# Nanobody design against a Pseudonocardia SH3 domain-containing protein

Target, an SH3 domain-containing protein from Pseudonocardia: MSADPQAAPPTAPATAPPRTVPVAAGTNLRRGVSVLGPNNIIGAPLPAGSYTALGQCAGGSVTEGNAVNFWWVKISSTHGDGWVSAVRVLEGGNNQPIAGVAELPTVQA

Starting nanobody (VHH), numbered sequentially along the chain: QLQLVESGGGLVQAGGSMRLSCAASRNISTYIMGWHRQAPGKQRELVAKIVFEHISYADSVKGRFTISRDNTKNTVYLQMNSLKVEDTAVYYCAAAQLPNDWNYWGQGTQVTVSS

A model of the two together, with the target as the first chain:
């Protein structure tokens, strides 16, 4: 059950400072918005922590237990910039975008 | 296996305050920790959650309830102020490793707010 299912993402201004997002331990940073292909992973799995969010867009749906999401968040990390599924972002609701993160153009599959 | 034990519930007058505690058996620093409640005849609802510096509240408790965490004591708190009769419920501490995936639950503590 989502803690805040009615909270719409705020409308982000074009110049708003990026926020951080909490990311689960062991999350793979990916080149694209899908879990497909073993070569889409960048570096070692990420440690748990807060990462600067650079944007988000819809992509491949991921399900882990009761967590399910088709949104993907681009983050900055020590491995460089890359994508994580919103199921690995430790806030937000199932199939909802992450509040306060600007939407980017959809990445073509 | 993570075990969670709530304490601090009881009877309180409307307008009063109460602090709930949730002791965890292991380090909780990477978990989403949350307080849920279930009033008689209602579905369980998430009241507050915390992970790292990120906190959120249900609209019905914003400004009255405060969640906090002490990682050195593996303990999560819920400070409840300006209590209303409608806050009467069993309050549960819960933990998740992924969003909305609440896999660890305490036994609950009763909070009763009298008019």
């Amino acid at each position: 059950m989502s803690a805040d299912p009615q909270a719409a993402p705020p409308t982000a201004p074009a110049t708003a400072p990026p926020r951080t997002v909490p990311v689960a331990a062991g999350t793979n940073l990916r080149r694209g918005v899908s879990v497909l292909g073993p070569n889409n992973i960048i570096g070692a799995p990420l440690p748990a922590g807060s990462y600067t969010a650079l944007g988000q867009c819809a992509g491949g749906s991921v399900t882990e237990g009761n967590a399910v999401n088709f949104w993907w968040v681009k983050i900055s990390s020590t491995h460089g910039d890359g994508w994580v599924s919103a199921v690995r972002v430790l806030e937000g609701g199932n199939n909802q975008p992450i509040a306060g993160v600007a939407e980017l153009p959809t990445v073509q599959a | 296996q993570l075990q969670l034990v709530e304490s601090g519930g009881g009877l309180v007058q409307a307008g009063g305050s109460m602090r709930l505690s949730c002791a965890a058996s292991r380090n909780i620093s990477t978990y989403i920790m949350g307080w849920h409640r279930q009033a008689p005849g209602k579905q369980r609802e998430l009241v507050a959650k915390i992970v790292f510096e990120h906190i959120s509240y249900a609209d019905s408790v914003k400004g009255r309830f405060t969640i906090s965490r002490d990682n050195t004591k593996n303990t999560v708190y819920l400070q409840m102020n300006s209590l209303k009769v409608e806050d009467t419920a069993v309050y549960y501490c819960a933990a998740a490793q992924l969003p909305n995936d609440w896999n660890y639950w305490g036994q609950g503590t009763q909070v009763t707010v009298s008019s």

All structures and binding outcomes below are computer predictions, not measurements.

## CDR3, CDR2 and CDR1 side chains

Round 1 makes p.Leu98Val in the binder's CDR3, and predicted binding is much weaker. Leu98 rests against target Glu64, whereas with valine the model finds no reliable placement for the nanobody. Valine is shorter and branches next to the backbone, so it may lack the reach or shape this site needs. The starting design remains the baseline, the best design so far, on which each new substitution is made.

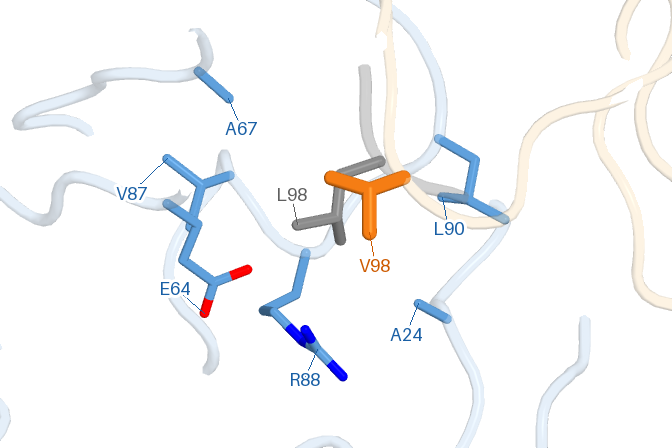
Binder p.Leu98Val, with the old side chain in gray, the new one in orange and target residues including Glu64, Val87 and Arg88 in blue. In every panel, a dashed line is a polar contact in that particular model; the text goes by what most predictions agree on, which may be fewer bonds.

Round 2 tries p.Ser56Ile in CDR2, which also leaves predicted binding much weaker. Binder Ser56 has no stable contact with the target, yet the isoleucine variant cannot be placed with confidence. The contacts do not explain this loss, and serine stays.

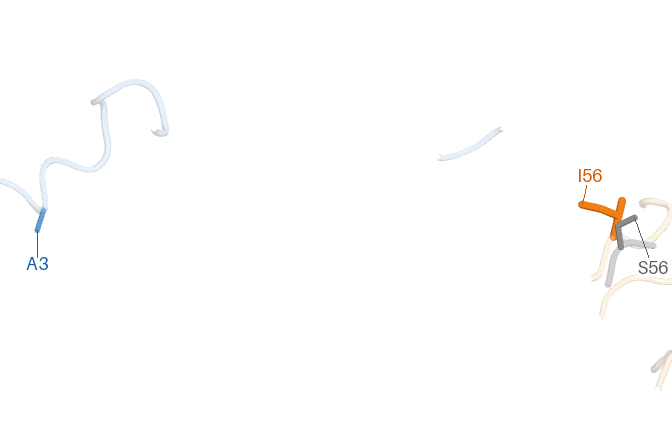
Binder p.Ser56Ile, shown with target Ala3.

In round 3, p.Ile32Leu in CDR1 makes predicted binding much stronger. Binder Ile32 sits against target Leu90, while the new leucine only grazes it, and binder Phe52 loses its own contact with Leu90. The gain therefore has no obvious source in the contacts. Moving the side-chain branch away from the backbone may relieve crowding while keeping the position hydrophobic. Leu32 joins the baseline.

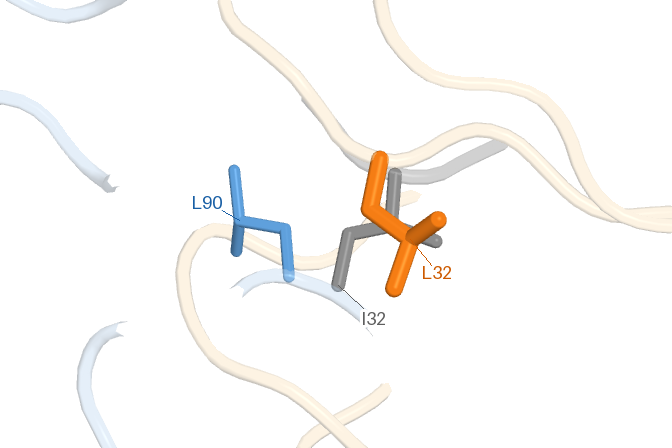
Binder p.Ile32Leu, shown with target Leu90.

Round 4 repeats p.Leu98Val on the new baseline, and predicted binding is again much weaker. Removing the leucine that lies against target Glu64 once more leaves no dependable model of the complex. The improvement in CDR1 does not compensate for this change in CDR3, so Leu98 stays.

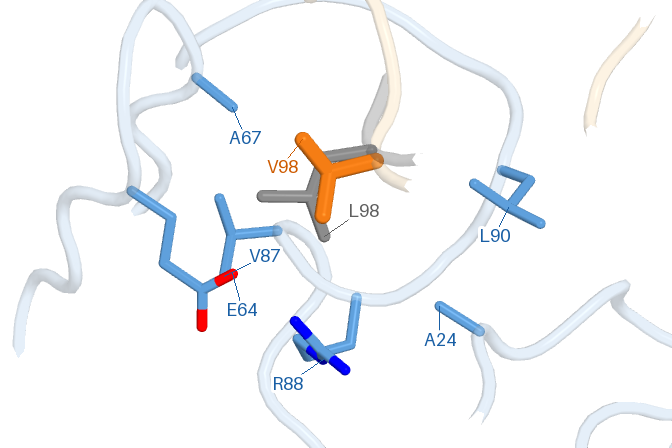
Binder p.Leu98Val among target Ala24, Glu64, Ala67, Val87, Arg88 and Leu90.

## CDR2 and the target strands around Pro22 and Ser50

With p.His54Thr in round 5, predicted binding becomes much weaker. Binder His54 hydrogen-bonds to target Arg19 and Ser50 and lies along the target strand formed by Thr20, Val21 and Pro22. The threonine variant has no convincing bound arrangement. Threonine can form hydrogen bonds too, but it is probably too short to cover one strand while reaching Ser50 on another. The baseline keeps histidine.

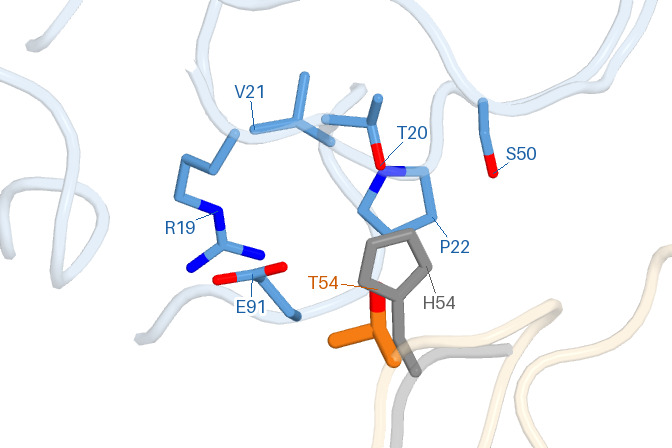
Binder p.His54Thr with target Arg19, Thr20, Val21, Pro22 and Ser50.

Round 6 introduces p.Phe52Tyr, and predicted binding is stronger. Binder Phe52 nestles against target Pro22, Ala48 and Gly49. Tyrosine keeps these contacts, regains the one with target Leu90 and adds hydrogen bonds to the backbone of target Val23 and Gly49. Nearby, binder Glu53 loses its hydrogen bond to target Thr20.

Small residues such as alanine and glycine tend to leave backbone groups accessible. Tyrosine plausibly suits such a surface because its ring covers the nonpolar part while its hydroxyl pairs with the backbone. The baseline now carries Leu32 and Tyr52.

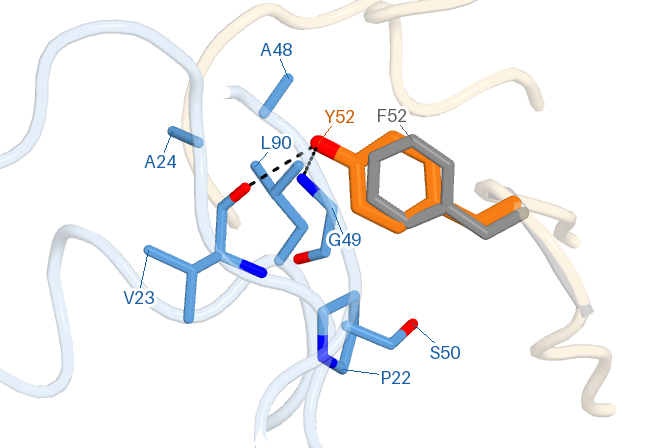
Binder p.Phe52Tyr with target Pro22, Val23, Ala48, Gly49 and Leu90.

## CDR3 and the surface around target Glu64 and Asn66

Round 7, p.Asp101Gly, gives weaker predicted binding. Binder Asp101 lies against Asn66 in a target loop and hydrogen-bonds to its side chain and backbone, while glycine makes no lasting contact. The neighbors shift too: binder Leu98 loses target Arg88, binder Pro99 loses target Ala67, and binder Asn100 trades a hydrogen bond to the backbone of target Gly92 for one to target Asn94. Aspartate seems to help position the whole loop, and it is retained.

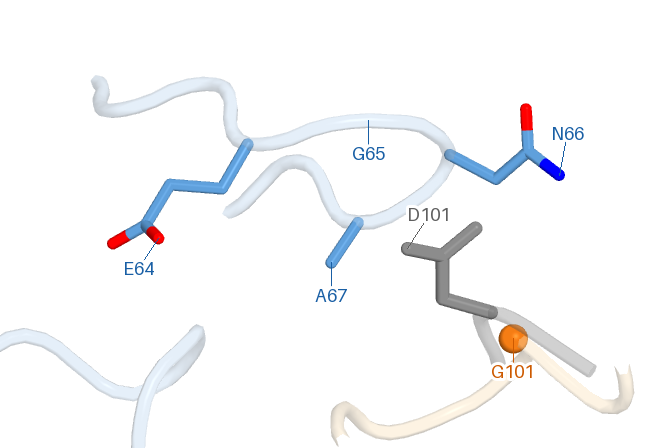
Binder p.Asp101Gly with target Glu64, Gly65, Asn66 and Ala67.

After p.Leu98Ser in round 8, predicted binding is weaker. In this baseline, binder Leu98 leans on target Glu64 and Arg88, presumably on the hydrocarbon portions of these charged side chains. Serine only brushes target Glu64, Ala67, Val87 and Leu90. Binder Pro99 loses target Ala67 and binder Asp101 loses its bond to the backbone of target Asn66, although binder His54 gains a hydrogen bond to target Thr20. Serine probably leaves the site underfilled, and Leu98 stays.

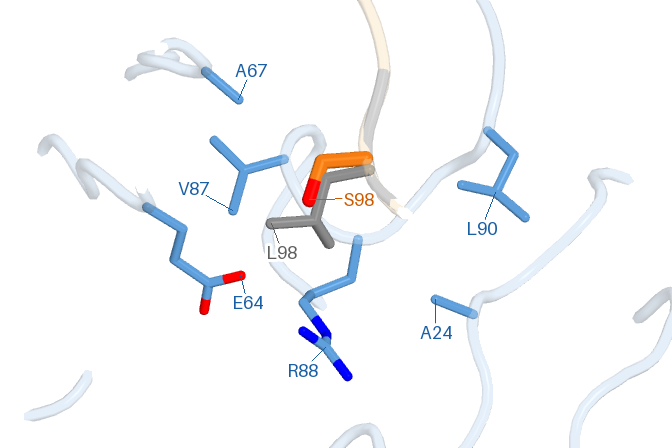
Binder p.Leu98Ser with target Glu64, Ala67, Val87, Arg88 and Leu90.

Round 9 makes p.Asn103Gly, with essentially no change in predicted binding. Binder Asn103 only skims target Asn66, and glycine has no persistent contact. Binder Asn100 gains a hydrogen bond to target Asn94, while binder Leu98 loses target Arg88 and binder Asp101 loses its bond to the Asn66 backbone. The side chain at position 103 appears to contribute little, and the baseline is unchanged.

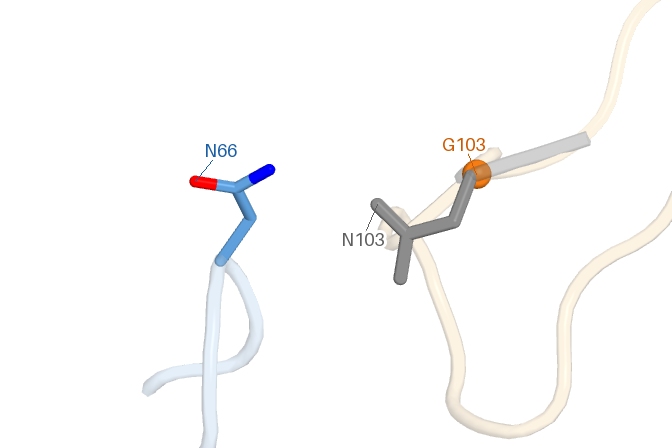
Binder p.Asn103Gly, shown with target Asn66.

## The CDR2 site beside target Thr20

In round 10, p.His54Tyr makes predicted binding weaker. In the current baseline, binder His54 lies along target Thr20, Val21 and Pro22 and hydrogen-bonds to target Ser50. Tyrosine preserves all of this, presses against Ser50, and adds hydrogen bonds to the Thr20 side chain and the backbone of Thr20 and Val21. These richer contacts do not account for the result. The larger ring may be harder to accommodate, and histidine is kept.

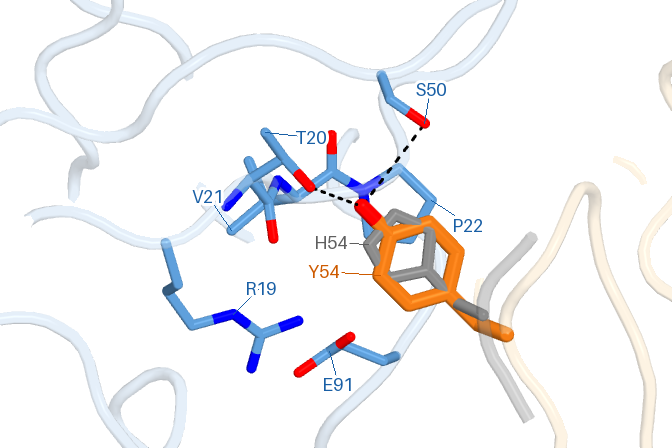
Binder p.His54Tyr with target Thr20, Val21, Pro22 and Ser50.

Round 11 tries p.His54Lys, and predicted binding is much weaker. Lysine still follows the target strand from Thr20 to Pro22, and it hydrogen-bonds to the side chain and backbone of Thr20. However, it gives up the bond to target Ser50 and brings a positive charge close to target Arg19. Binder Pro99 also loses target Ala67. Charge repulsion and the missing Ser50 bond are both plausible causes, and the substitution is dropped.

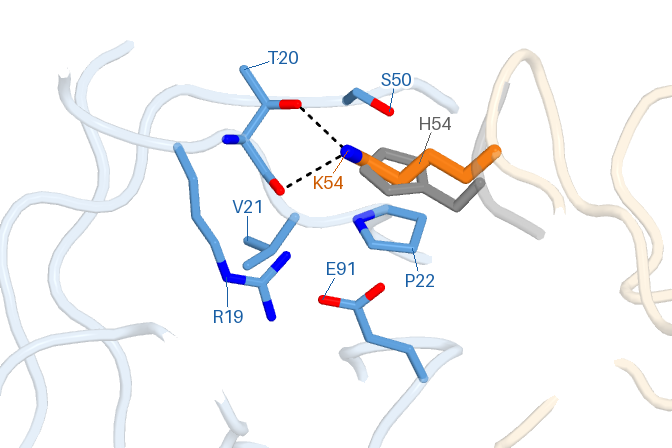
Binder p.His54Lys with target Arg19, Thr20, Val21, Pro22 and Ser50.

## CDR3 beside target Glu64, Asn66 and Arg88

Round 12 brings p.Leu98Tyr and much weaker predicted binding. Like leucine, tyrosine contacts target Glu64 and Arg88, so the immediate partners do not explain the difference. Elsewhere, binder Pro99 picks up target Glu91 and binder Tyr52 loses target Leu90. These shifts suggest that the bulky ring changes how the nanobody sits. Leu98 remains.

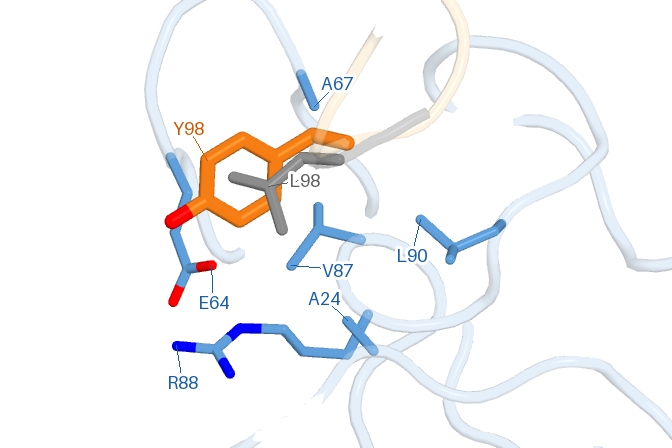
Binder p.Leu98Tyr with target Glu64, Arg88 and Leu90.

With p.Asn103Phe in round 13, predicted binding stays about the same. The light touch of binder Asn103 on target Asn66 disappears, and phenylalanine finds no steady partner. As with glycine here, binder Leu98 loses target Arg88 and binder Asp101 loses its bond to the Asn66 backbone. Tolerance of both a tiny and a large residue suggests that position 103 is peripheral. The baseline keeps asparagine.

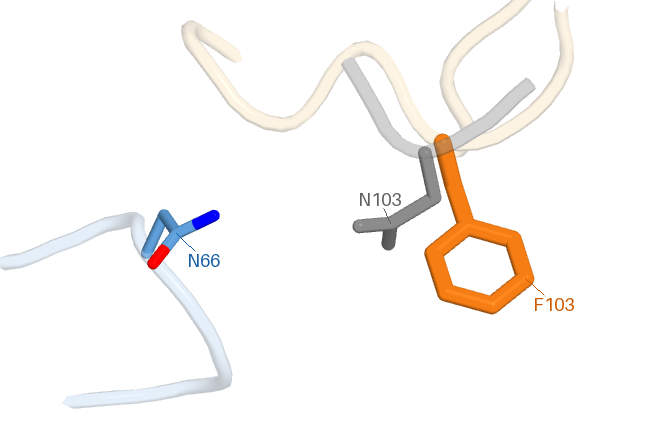
Binder p.Asn103Phe, shown with target Asn66.

Round 14 makes p.Leu98Ile, leaving predicted binding much weaker. Isoleucine holds on to target Glu64 but not Arg88. Binder Tyr52 also parts from target Leu90, and binder Pro99 from target Ala67.

Isoleucine matches leucine in size and is similarly hydrophobic, which points to shape as the problem. Like valine, it branches next to the backbone, and both substitutions cost more than the small, polar serine. An ill-fitting side chain may be more disruptive here than a partly empty site. Leucine stays.

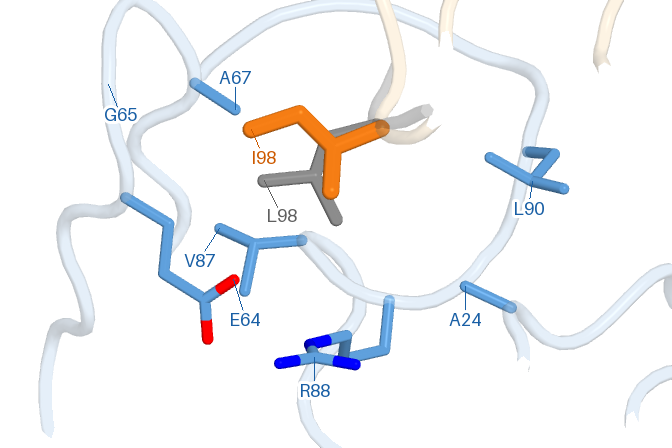
Binder p.Leu98Ile with target Glu64, Ala67, Val87, Arg88 and Leu90.

## Across the CDR2 and CDR3 contact surfaces

In round 15, p.Tyr52Gln in CDR2 makes predicted binding much weaker. Binder Tyr52 covers target Pro22, Ala48, Gly49 and Leu90 and bonds to the backbone of target Val23 and Gly49. With glutamine, the model cannot settle on a reliable complex. Glutamine offers hydrogen-bonding groups without a ring, whereas the earlier phenylalanine supports a modelled complex with the ring alone. The ring thus appears to be the foundation and the hydroxyl a refinement, and Tyr52 is retained.

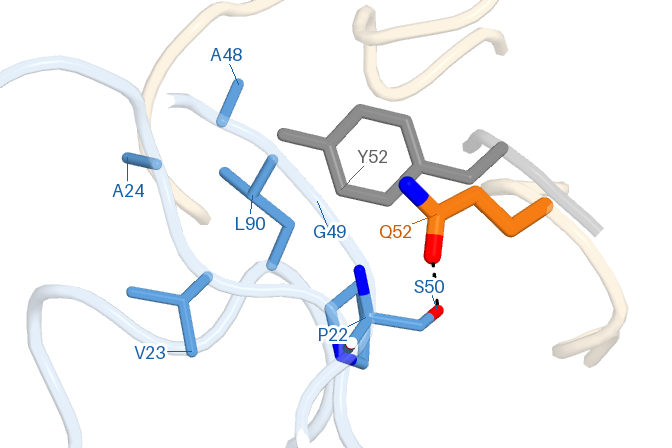
Binder p.Tyr52Gln with target Pro22, Val23, Ala48, Gly49 and Leu90.

Round 16, p.Val51Ile in CDR2, leaves predicted binding roughly level. Both side chains sit against target Pro22 and Leu90. Binder Glu53 and Asn100 gain hydrogen bonds to target Thr20 and Asn94, respectively, while binder Tyr52 loses Leu90. This nonpolar patch seems to accept an extra carbon without net benefit, so Val51 stays.

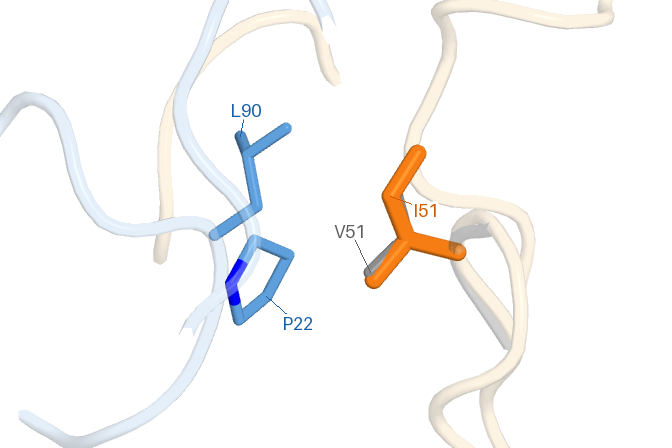
Binder p.Val51Ile with target Pro22 and Leu90.

Round 17 introduces p.Asp101Phe in CDR3, and predicted binding is much weaker. Phenylalanine still touches target Asn66 but cannot reproduce the aspartate's hydrogen bonds. Binder Tyr52, Leu98 and Pro99 lose target Leu90, Arg88 and Ala67, respectively, although binder Glu53 gains a hydrogen bond to target Thr20. The penalty exceeds that of glycine, suggesting that misplaced bulk adds to the cost of losing the polar contacts. Aspartate is kept.

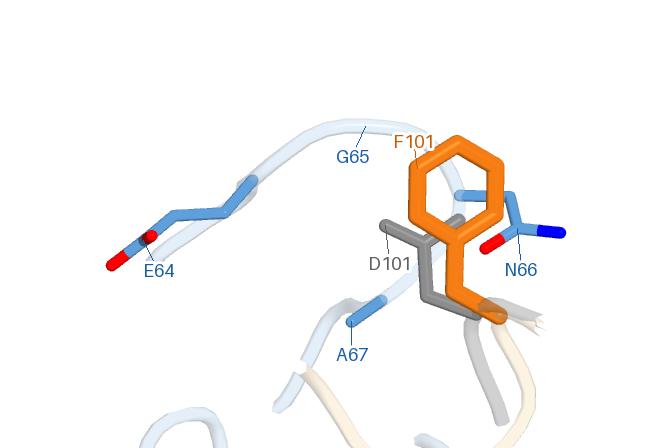
Binder p.Asp101Phe with target Glu64, Gly65, Asn66 and Ala67.

After p.Tyr57Val in round 18, predicted binding is practically unchanged. Binder Tyr57, in CDR2, has only a glancing contact with target Met1, and valine has no consistent one. This ring probably adds little to the interface, and the baseline stays as it is.

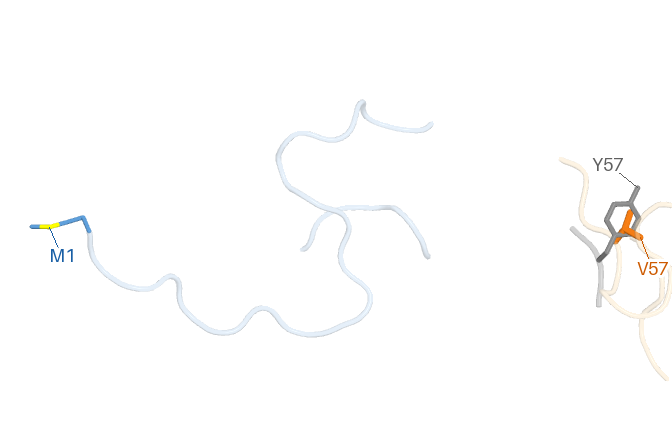
Binder p.Tyr57Val, shown with target Met1.

Round 19 makes p.His54Trp in CDR2, which gives much weaker predicted binding. Tryptophan rests on target Thr20 and Pro22 but loses histidine's contact with target Val21 and its hydrogen bond to target Ser50. Binder Pro99 also loses target Ala67. The indole may be too large to lie along the strand in the same way. Among the replacements at position 54, only tyrosine is seen to keep the Ser50 bond, and it costs the least, which suggests that this bond matters. His54 stays.

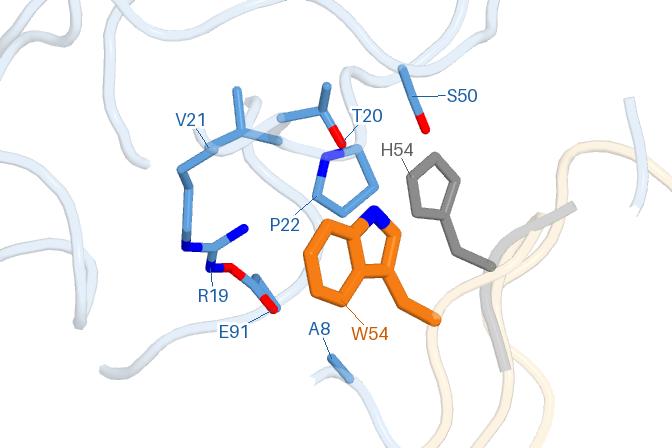
Binder p.His54Trp with target Arg19, Thr20, Val21, Pro22 and Ser50.

## The whole interface

The best design overall is p.Ile32Leu + p.Phe52Tyr. Its predicted binding is much stronger than that of the starting nanobody, and its interface is modelled with confidence.

Final sequence: QLQLVESGGGLVQAGGSMRLSCAASRNISTYLMGWHRQAPGKQRELVAKIVYEHISYADSVKGRFTISRDNTKNTVYLQMNSLKVEDTAVYYCAAAQLPNDWNYWGQGTQVTVSS

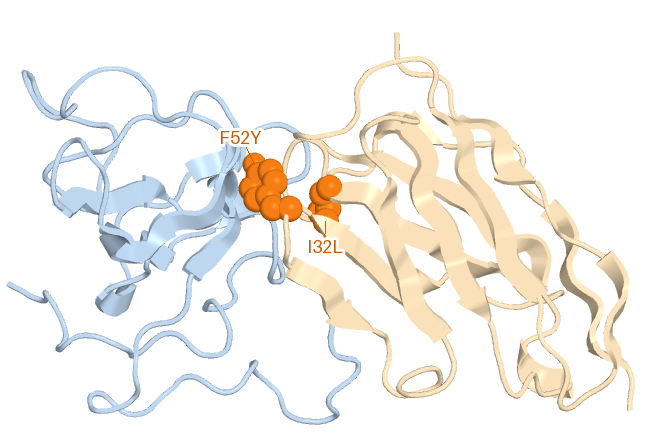
The final complex, with the target in pale blue, the binder in pale orange and the side chains changed by p.Ile32Leu + p.Phe52Tyr as orange spheres.

The predictions favor a binder that holds this target mainly through CDR2 and CDR3. In CDR2, position 52 does best with tyrosine, whose ring covers the surface around target Pro22 and Gly49 and whose hydroxyl can bond to the backbone. Position 54 favors histidine, a compact polar ring that follows the target strand from Thr20 to Pro22 and reaches Ser50. Position 51 accepts valine or isoleucine against target Pro22 and Leu90. In CDR1, leucine is strongly preferred to isoleucine at position 32, despite its lighter contact.

In CDR3, the predictions favor leucine at 98 against target Glu64 and Arg88, and a hydrogen-bonding aspartate at 101 facing target Asn66. Between them, binder Pro99 meets target Ala67, Val87, Val89 and Leu90, and binder Asn100 bonds to the backbone of target Gly92, though neither position is tested by substitution. Binder positions 57 and 103 tolerate the changes tried.

The predictions disfavor losing the ring at 52, placing a short, positively charged or oversized side chain at 54, and putting isoleucine at 56. They also argue against small, aromatic or beta-branched residues at 98 and against removing the polar side chain at 101. On this surface, side-chain shape appears to be a better guide to predicted binding than added contacts alone.